# Mutational analysis of a minibinder designed against GreA

The target is GreA from Bacteroidota, a transcription elongation factor, and the binder is a helical miniprotein of 66 residues.

Target sequence: METPTYLTKEGFEKLKNKLNKLIHEERPQIAQMIAEAREKGDITENAEYDAAKDAQSKLENEISQLQLLLANVKIIEEDEIDKSQVRILTVVTIKNLSNNQIISYKLVPDKEADLKQKHLGINSPVAQALLGKKIDDIVEINVPAGIIKYKILKIE

Starting binder: SEAIRRTRAEITDLRHRWLMGAEYVYKNPGTPDAADNRRLMPRIAPRLYRLQRRLNRLEAEEAASQ

Modelled complex:
């Protein structure tokens, strides 16, 4: 895991709280389920035991992935961002040069992306094409059968 | 012409959908929704090529009639 995971402070706290819940609440609950399945002591109870063991495996995988993610986090503060160019946590207003439609996106850490709110994950193809650009730059994105051209109107 | 306008609008909408589908797959790998979007996105590309060819024909016909 060579690249850090970028998160806001709020995003980091959410994941940390989720990890604590998995470790201190869900892990003991699944251990109890396994113990109860074993105490029934019959071959016909293998399905209940197997289901509990499968849930345990999925839980441990989730814990491991969250631990790995959280071990390599870089916290981003909104007030520390230079807004002279497109960067994470900036709101970028762009104009589609094909139809003159104007839309704004906020670039956010991938774990905080939400397309309904127009929040683009920083490693998404659209965000990557916008990163580092300045007002009045034209950004070209390759699509099937053509190129989409955006002009950057505003960075805030 | 209206046919040209409609074809351009459809191309614009499908390009936007293609871009949003790529974002969706990137955001949600390994889920049923990600698999569905990965499957559906290849269908969008052939339709975009057909629409672009149709637009090219419509624009050439209009230019020839002027």
């Amino acid at each position: 895991m060579e690249t850090p995971t970028y998160l806001t402070k709020e995003g980091f706290e959410k994941l940390k709280n989720k990890l604590n819940k998995l470790i201190h609440e869900e892990r003991p609950q699944i251990a109890q389920m396994i113990a109860e399945a074993r105490e029934k002591g019959d071959i016909t109870e293998n399905a209940e035991y197997d289901a509990a063991k499968d849930a345990q495996s999925k839980l441990e995988n989730e814990i491991s992935q969250l631990q790995l993610l959280l071990a390599n986090v870089k916290i981003i503060e909104e007030d520390e961002i230079d807004k002279s160019q497109v960067r994470i946590l900036t709101v970028v207003t762009i104009k589609n040069l094909s139809n003159n439609q104007i839309i704004s996106y906020k670039l956010v850490p991938d774990k905080e992306a939400d397309l309904k709110q127009k929040h683009l994950g920083i490693n998404s193809p659209v965000a990557q094409a916008l990163l580092g650009k300045k007002i009045d730059d034209i950004v070209e994105i390759n699509v099937p059968a053509g190129i989409i051209k955006y002009k950057i109107l505003k960075i805030e | 012409s209206e046919a040209i306008r409609r074809t351009r609008a459809e191309i614009t909408d499908l390009r936007h959908r293609w871009l949003m589908g790529a974002e969706y797959v990137y955001k949600n790998p390994g889920t049923p929704d990600a698999a569905d979007n990965r499957r559906l996105m290849p269908r969008i590309a052939p339709r975009l090529y057909r629409l672009q060819r149709r637009l090219n024909r419509l624009e050439a016909e209009e230019a020839a009639s002027q």

The site combines a hydrophobic patch (target V126, V143 and I148), an adjoining loop (P144 and A145) and a more polar region (D110, N123 and S124) near L115. Binder helix 1 spans the site, while helix 2 meets the loop. All structures and effects on binding described here are computed, not measured in a laboratory.

Each mutant is made from, and compared with, the best design so far, called the working design. Mutations always refer to binder residues.

## R15F

R15F greatly reduces predicted binding. In helix 1, R15 lies against target V143 and I148 and hydrogen-bonds to the backbone of A145. Phenylalanine is rigid and cannot donate that bond, which may explain why the mutant has no reliable pose.

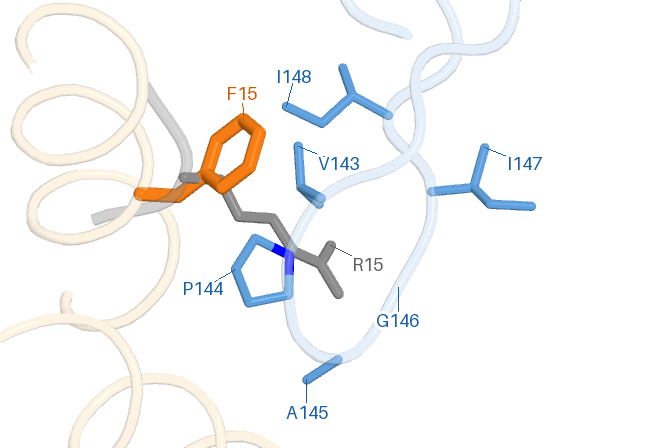
R15F overlaid on the earlier pose near target V143, A145 and I148, with the old side chain gray, the new one orange and target residues blue. In every panel, a dashed line is a polar contact in that particular model; some don't hold up in repeat predictions, and the text doesn't count them.

## R15K + Y26H + K27L + R39A

With R15K + Y26H + K27L + R39A, predicted binding is improved, and this mutant becomes the working design. K15 still rests on target V143 and I148 but hydrogen-bonds to the I147 backbone. H26 gives up the tyrosine's bond to target D110 for one to the S124 backbone and adds contact with P125. L27 loses the lysine's bond to the A113 backbone but lies against both A113 and L115, a suitable setting for leucine. Position 39, in helix 2, makes no lasting contact either way.

Elsewhere, binder T12 reaches target S98, and binder Y24 replaces M20 against L115. No single mutation can be credited.

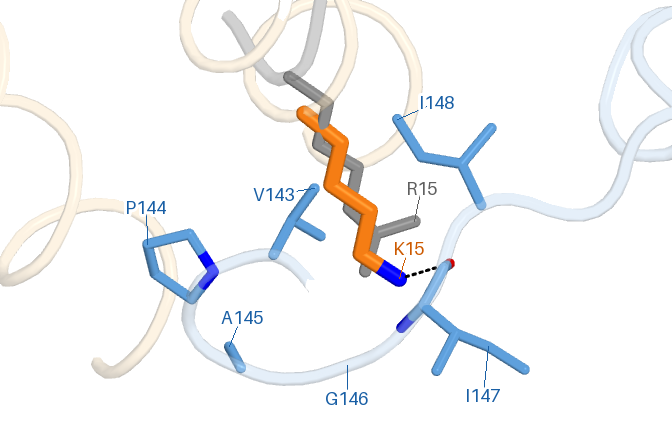
R15K beside target V143, A145, I147 and I148.

## K15Q + E23A + Q52R + E62Y

K15Q + E23A + Q52R + E62Y is predicted to be deleterious. Q15 shifts its hydrogen bonding to the target backbone at P144 and A145, R52 gains a bond to the A145 backbone, and position 62 stays clear of the target. In helix 1, alanine forfeits E23's bonds to target S124 and the V126 backbone, a plausible cause that this mutant does not isolate.

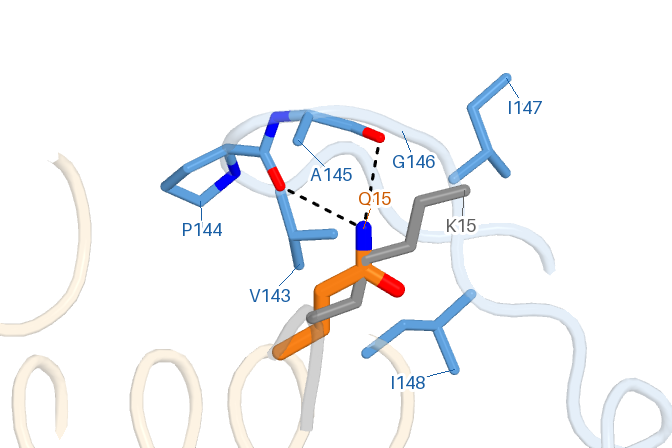
K15Q beside target V143, P144, A145 and I148.

## E23T

E23T gives a predicted loss. E23 lies against target L115 and V126 and hydrogen-bonds to S124 and the V126 backbone, whereas threonine keeps only the L115 contact. Binder H26 also loses touch with P125. Threonine is probably too short to reach the polar partners.

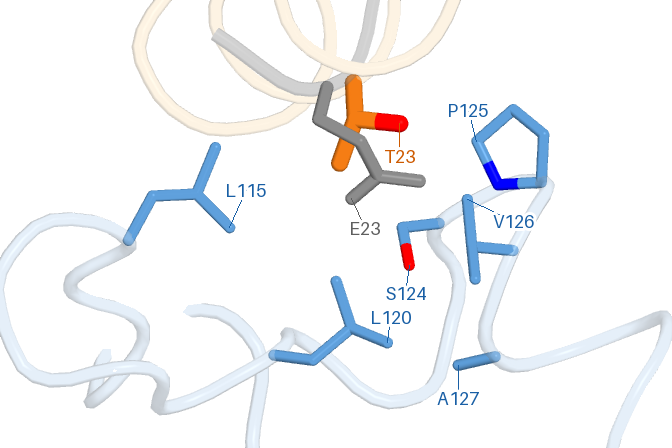
E23T near target L115, S124 and V126.

## E23R

E23R is predicted to be strongly deleterious, and the binder cannot be placed with confidence. Glutamate can accept a hydrogen bond from the backbone NH of target V126. Arginine, a bulkier and positively charged donor, is unlikely to fill that role.

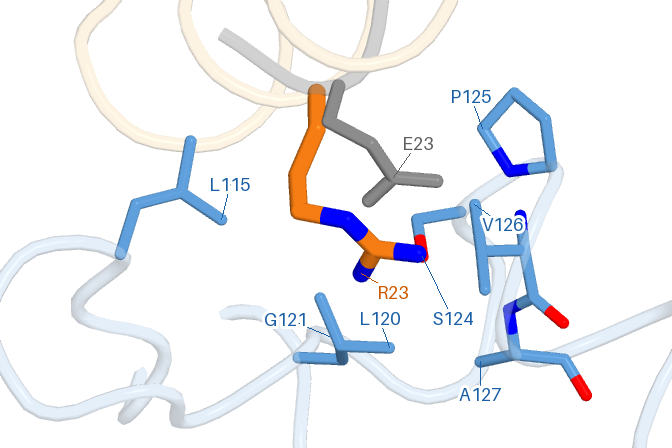
E23R superimposed on the earlier pose near target L115, S124 and V126.

## Y49F

Y49F leaves predicted binding essentially unchanged and is not retained. Both rings lie against target P144 and A145 from helix 2, suggesting that the hydroxyl adds little.

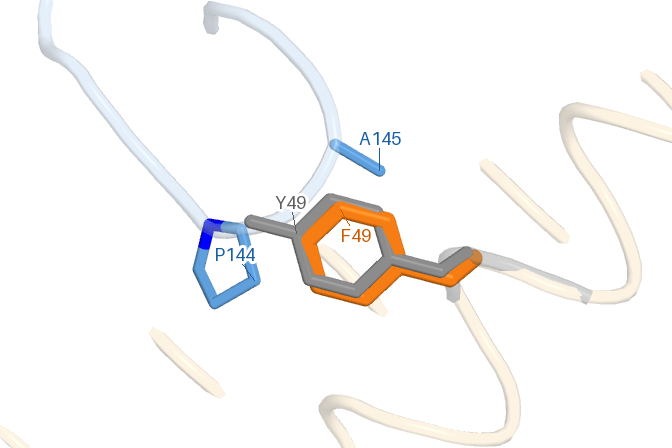
Y49F beside target P144 and A145.

## T12S + K15A + L27Q + L48E

A large predicted loss follows T12S + K15A + L27Q + L48E, with no dependable pose. The mutations trim the side chain facing target S98 and N99, remove the lysine's bond to I147, and put polar groups where leucines met A113, L115 and P144. Their separate costs are unknown.

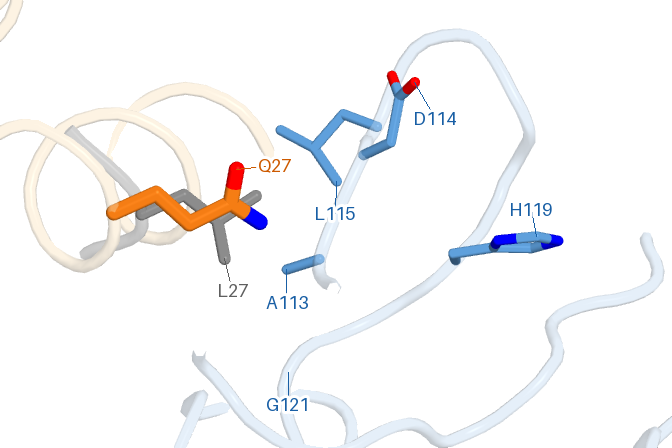
L27Q near target A113 and L115.

## H16R

H16R reduces predicted binding. H16, in helix 1, only grazes target I103, I148 and Y150. R16 makes no lasting contact, and the binder adopts a different pose. Loss of such marginal contacts does not readily explain the shift.

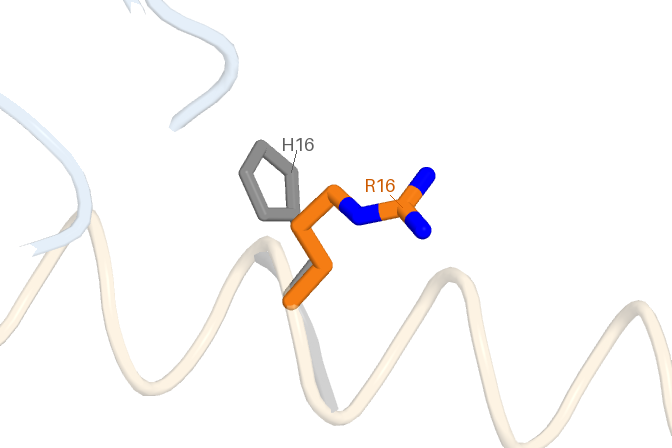
H16R with the earlier binder overlaid on the new pose, and no target residue close enough to show.

## L19P

For L19P, predicted binding is sharply reduced, and no convincing complex emerges. L19 sits among the hydrophobic side chains of target V126, I141, I148 and Y150. Proline probably both empties this patch and distorts helix 1.

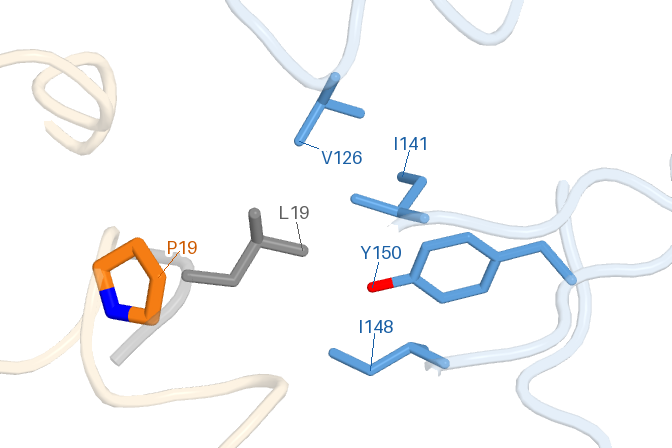
L19P overlaid on the earlier pose near target V126, I141, I148 and Y150.

## K15Y

K15Y brings a large predicted loss and leaves the pose uncertain. Like phenylalanine, tyrosine puts a ring at position 15, and its hydroxyl does not compensate. A flexible chain seems better able to cross target V143 and I148 and reach the backbone with a polar tip.

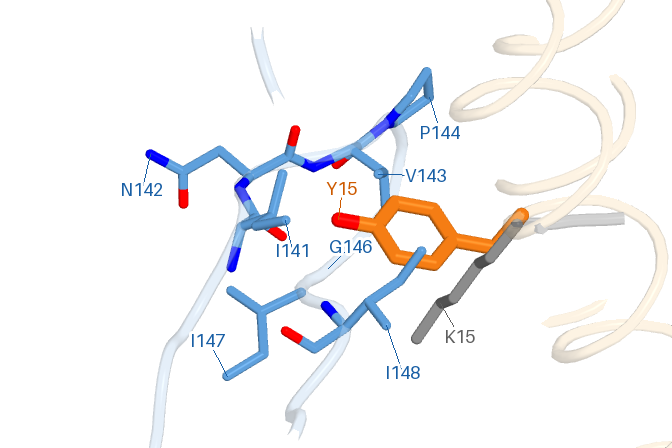
K15Y superimposed on the earlier pose near target V143, I147 and I148.

## H16F + E23M + Y24Q + H26F

The prediction for H16F + E23M + Y24Q + H26F is strongly deleterious, with no reliable placement. M23 and F26 lack the polar groups that bonded to target S124 and V126, Q24 removes a ring from L115, and F16 enlarges a peripheral residue. Lost hydrogen bonds are a likely, though unproven, contributor.

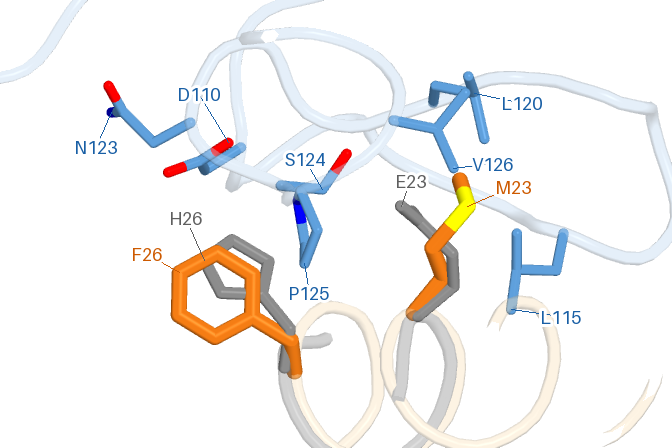
H26F and E23M overlaid on the earlier pose near target L115, N123, S124 and V126.

## P46R

P46R is predicted to be beneficial and joins the working design. Neither residue makes lasting contact with the target, although binder H26 gains a hydrogen bond to target D110. Proline lacks the backbone NH needed within a helix, so its removal may steady helix 2 next to binder A45, L48 and Y49, which meet target P144.

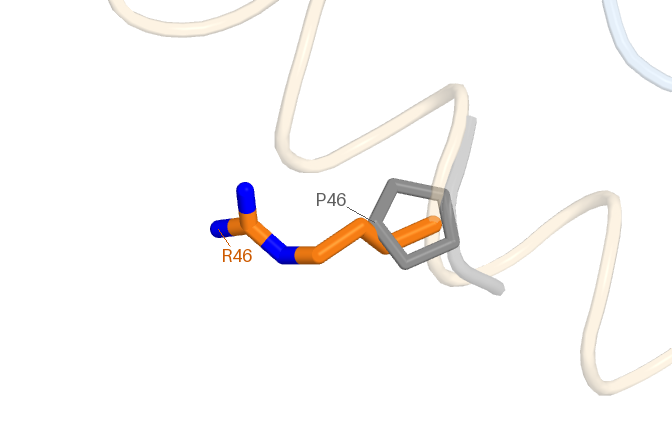
P46R, with no target residue near enough to draw.

## A35D

A35D is predicted to be neutral and is not carried forward. This helix 2 position has no persistent target contact with either residue, consistent with its tolerating a charge.

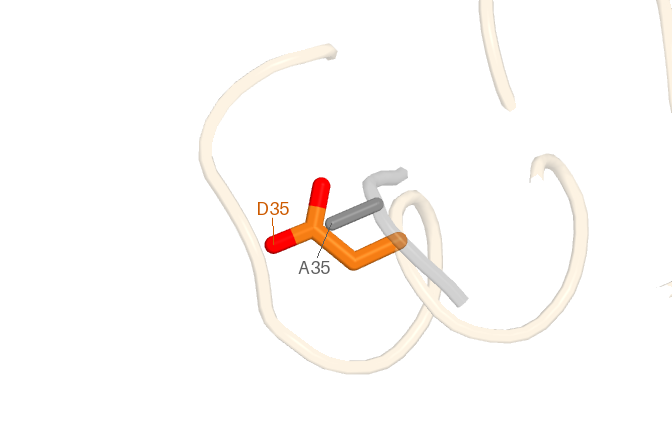
A35D, with no target residue in range.

## P32E

With P32E, predicted binding is about the same, so the working design keeps P32. Neither residue engages the target from this early position in helix 2. Binder H26 loses its bonds to target D110 and the S124 backbone without evident cost, so the D110 bond is a doubtful explanation for the effect of P46R.

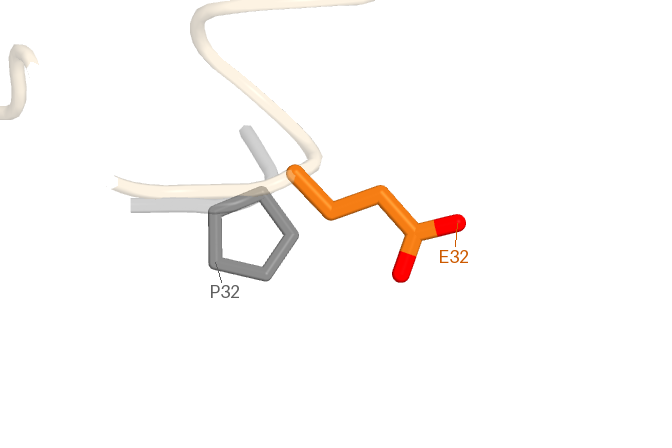
P32E, with no target residue close enough to show.

## T12D + L19F + E23D + A45S

T12D + L19F + E23D + A45S greatly reduces predicted binding, and the pose becomes unreliable. D23 keeps the charge but may fall short of target S124 and V126, while F19 may crowd the hydrophobic patch. D12 adds charge near target S98, and S45 adds polarity against P144. Any of these could contribute.

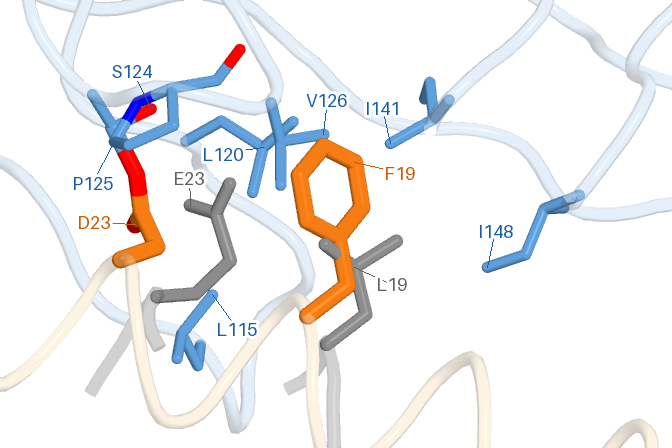
E23D and L19F near target S124, V126, I141 and I148.

## K15I + Y24R + H26N + L48M

K15I + Y24R + H26N + L48M produces a large predicted loss, without a credible pose. Isoleucine cannot make the lysine's bond to target I147, and R24 brings charge to the hydrophobic L115. N26 and M48 reshape the side chains facing P125 and P144, respectively. The effects cannot be separated.

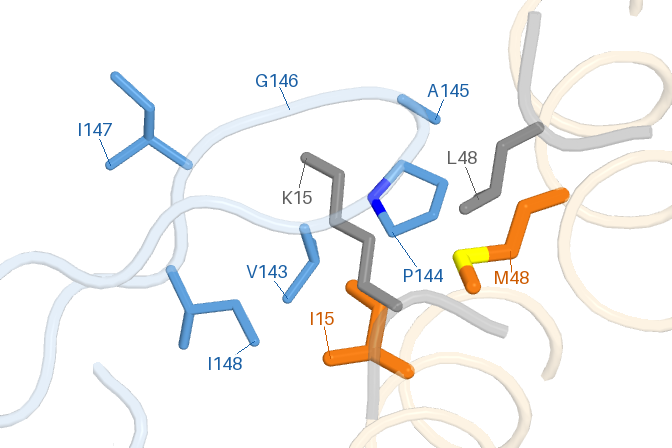
K15I and L48M near target V143, P144, I147 and I148.

## E23Q

E23Q reduces predicted binding. Glutamine preserves the contacts with target L115 and V126 and the hydrogen bonds to S124 and the V126 backbone, so contacts alone do not explain the result. A charged carboxylate may accept these bonds more strongly than a neutral amide.

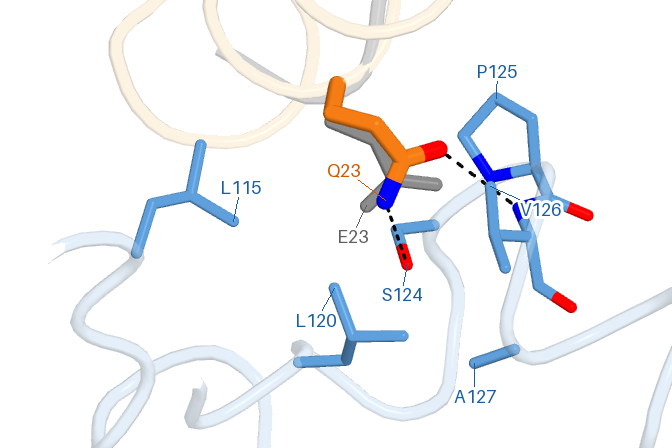
E23Q beside target L115, S124 and V126.

## P42A

P42A yields a predicted gain and enters the working design. Neither residue has a lasting target contact, and the interface contacts are unaltered. As with P46R, replacing a proline inside helix 2 may stabilize the helix, here with a residue that strongly favors helical structure.

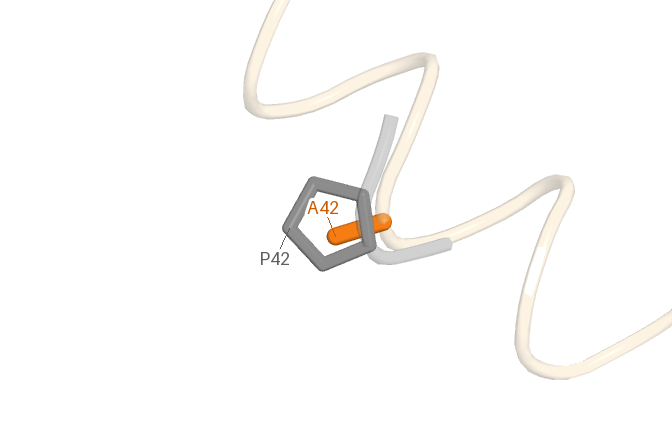
P42A, with no target residue near enough to draw.

## K15I + L19Q + H26K + L48F

K15I + L19Q + H26K + L48F is predicted to be highly deleterious, and no well-supported pose results. I15 again lacks a donor for target I147, and Q19 puts an amide into the hydrophobic patch. K26 removes the ring beside target N123 to P125, while F48 adds bulk at P144. No one mutation can be blamed.

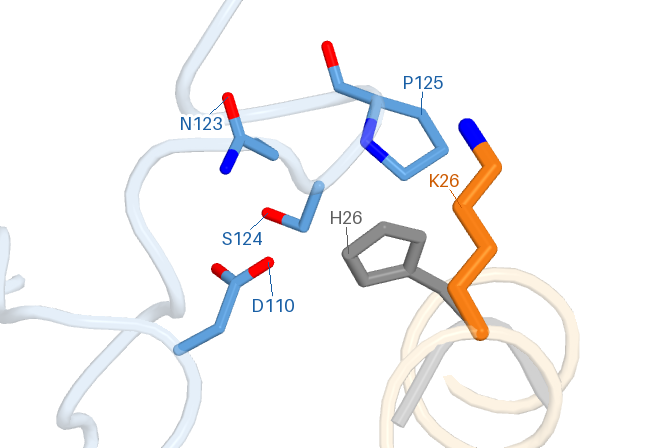
H26K superimposed on the earlier pose near target D110, N123, S124 and P125.

## Final design

The best design carries R15K + Y26H + K27L + R39A + P42A + P46R. Its predicted binding is greatly improved over the start, and its interface is modelled with confidence.

Final binder: SEAIRRTRAEITDLKHRWLMGAEYVHLNPGTPDAADNRALMARIARRLYRLQRRLNRLEAEEAASQ

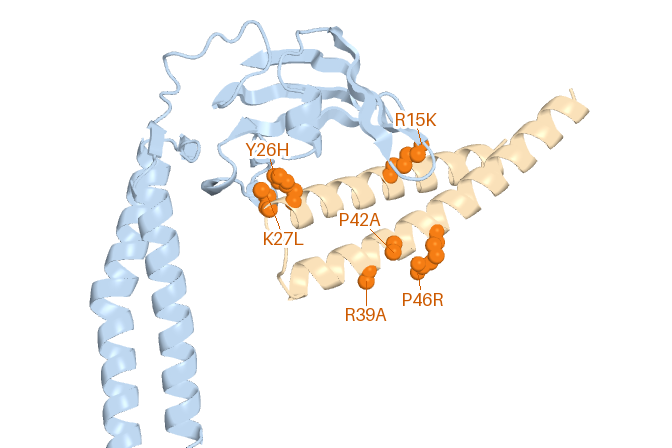
The final complex, with the target pale blue, the binder pale orange and side chains that differ from the start as orange spheres.

## What the predictions favor

Helix 1 carries most of the interface. The predictions favor a long, flexible donor such as lysine at binder position 15, crossing target V143 and I148 to reach the backbone. At position 23 they favor glutamate, bonded to target S124 and V126, over even the similar glutamine. Leucine at 19 suits the hydrophobic patch.

Other binder contacts are less directly tested: T12 at target S98 and N99, W18 at V143 and P144, Y24 at L115, H26 at N123 to P125, and L27 at A113. In helix 2, A45, L48 and either tyrosine or phenylalanine at 49 cover target P144.

The predictions argue against aromatic rings at 15, arginine at 16, and shorter, neutral or positive residues at 23. They also disfavor proline at 19, 42 and 46, although the last two make no steady contact with the target.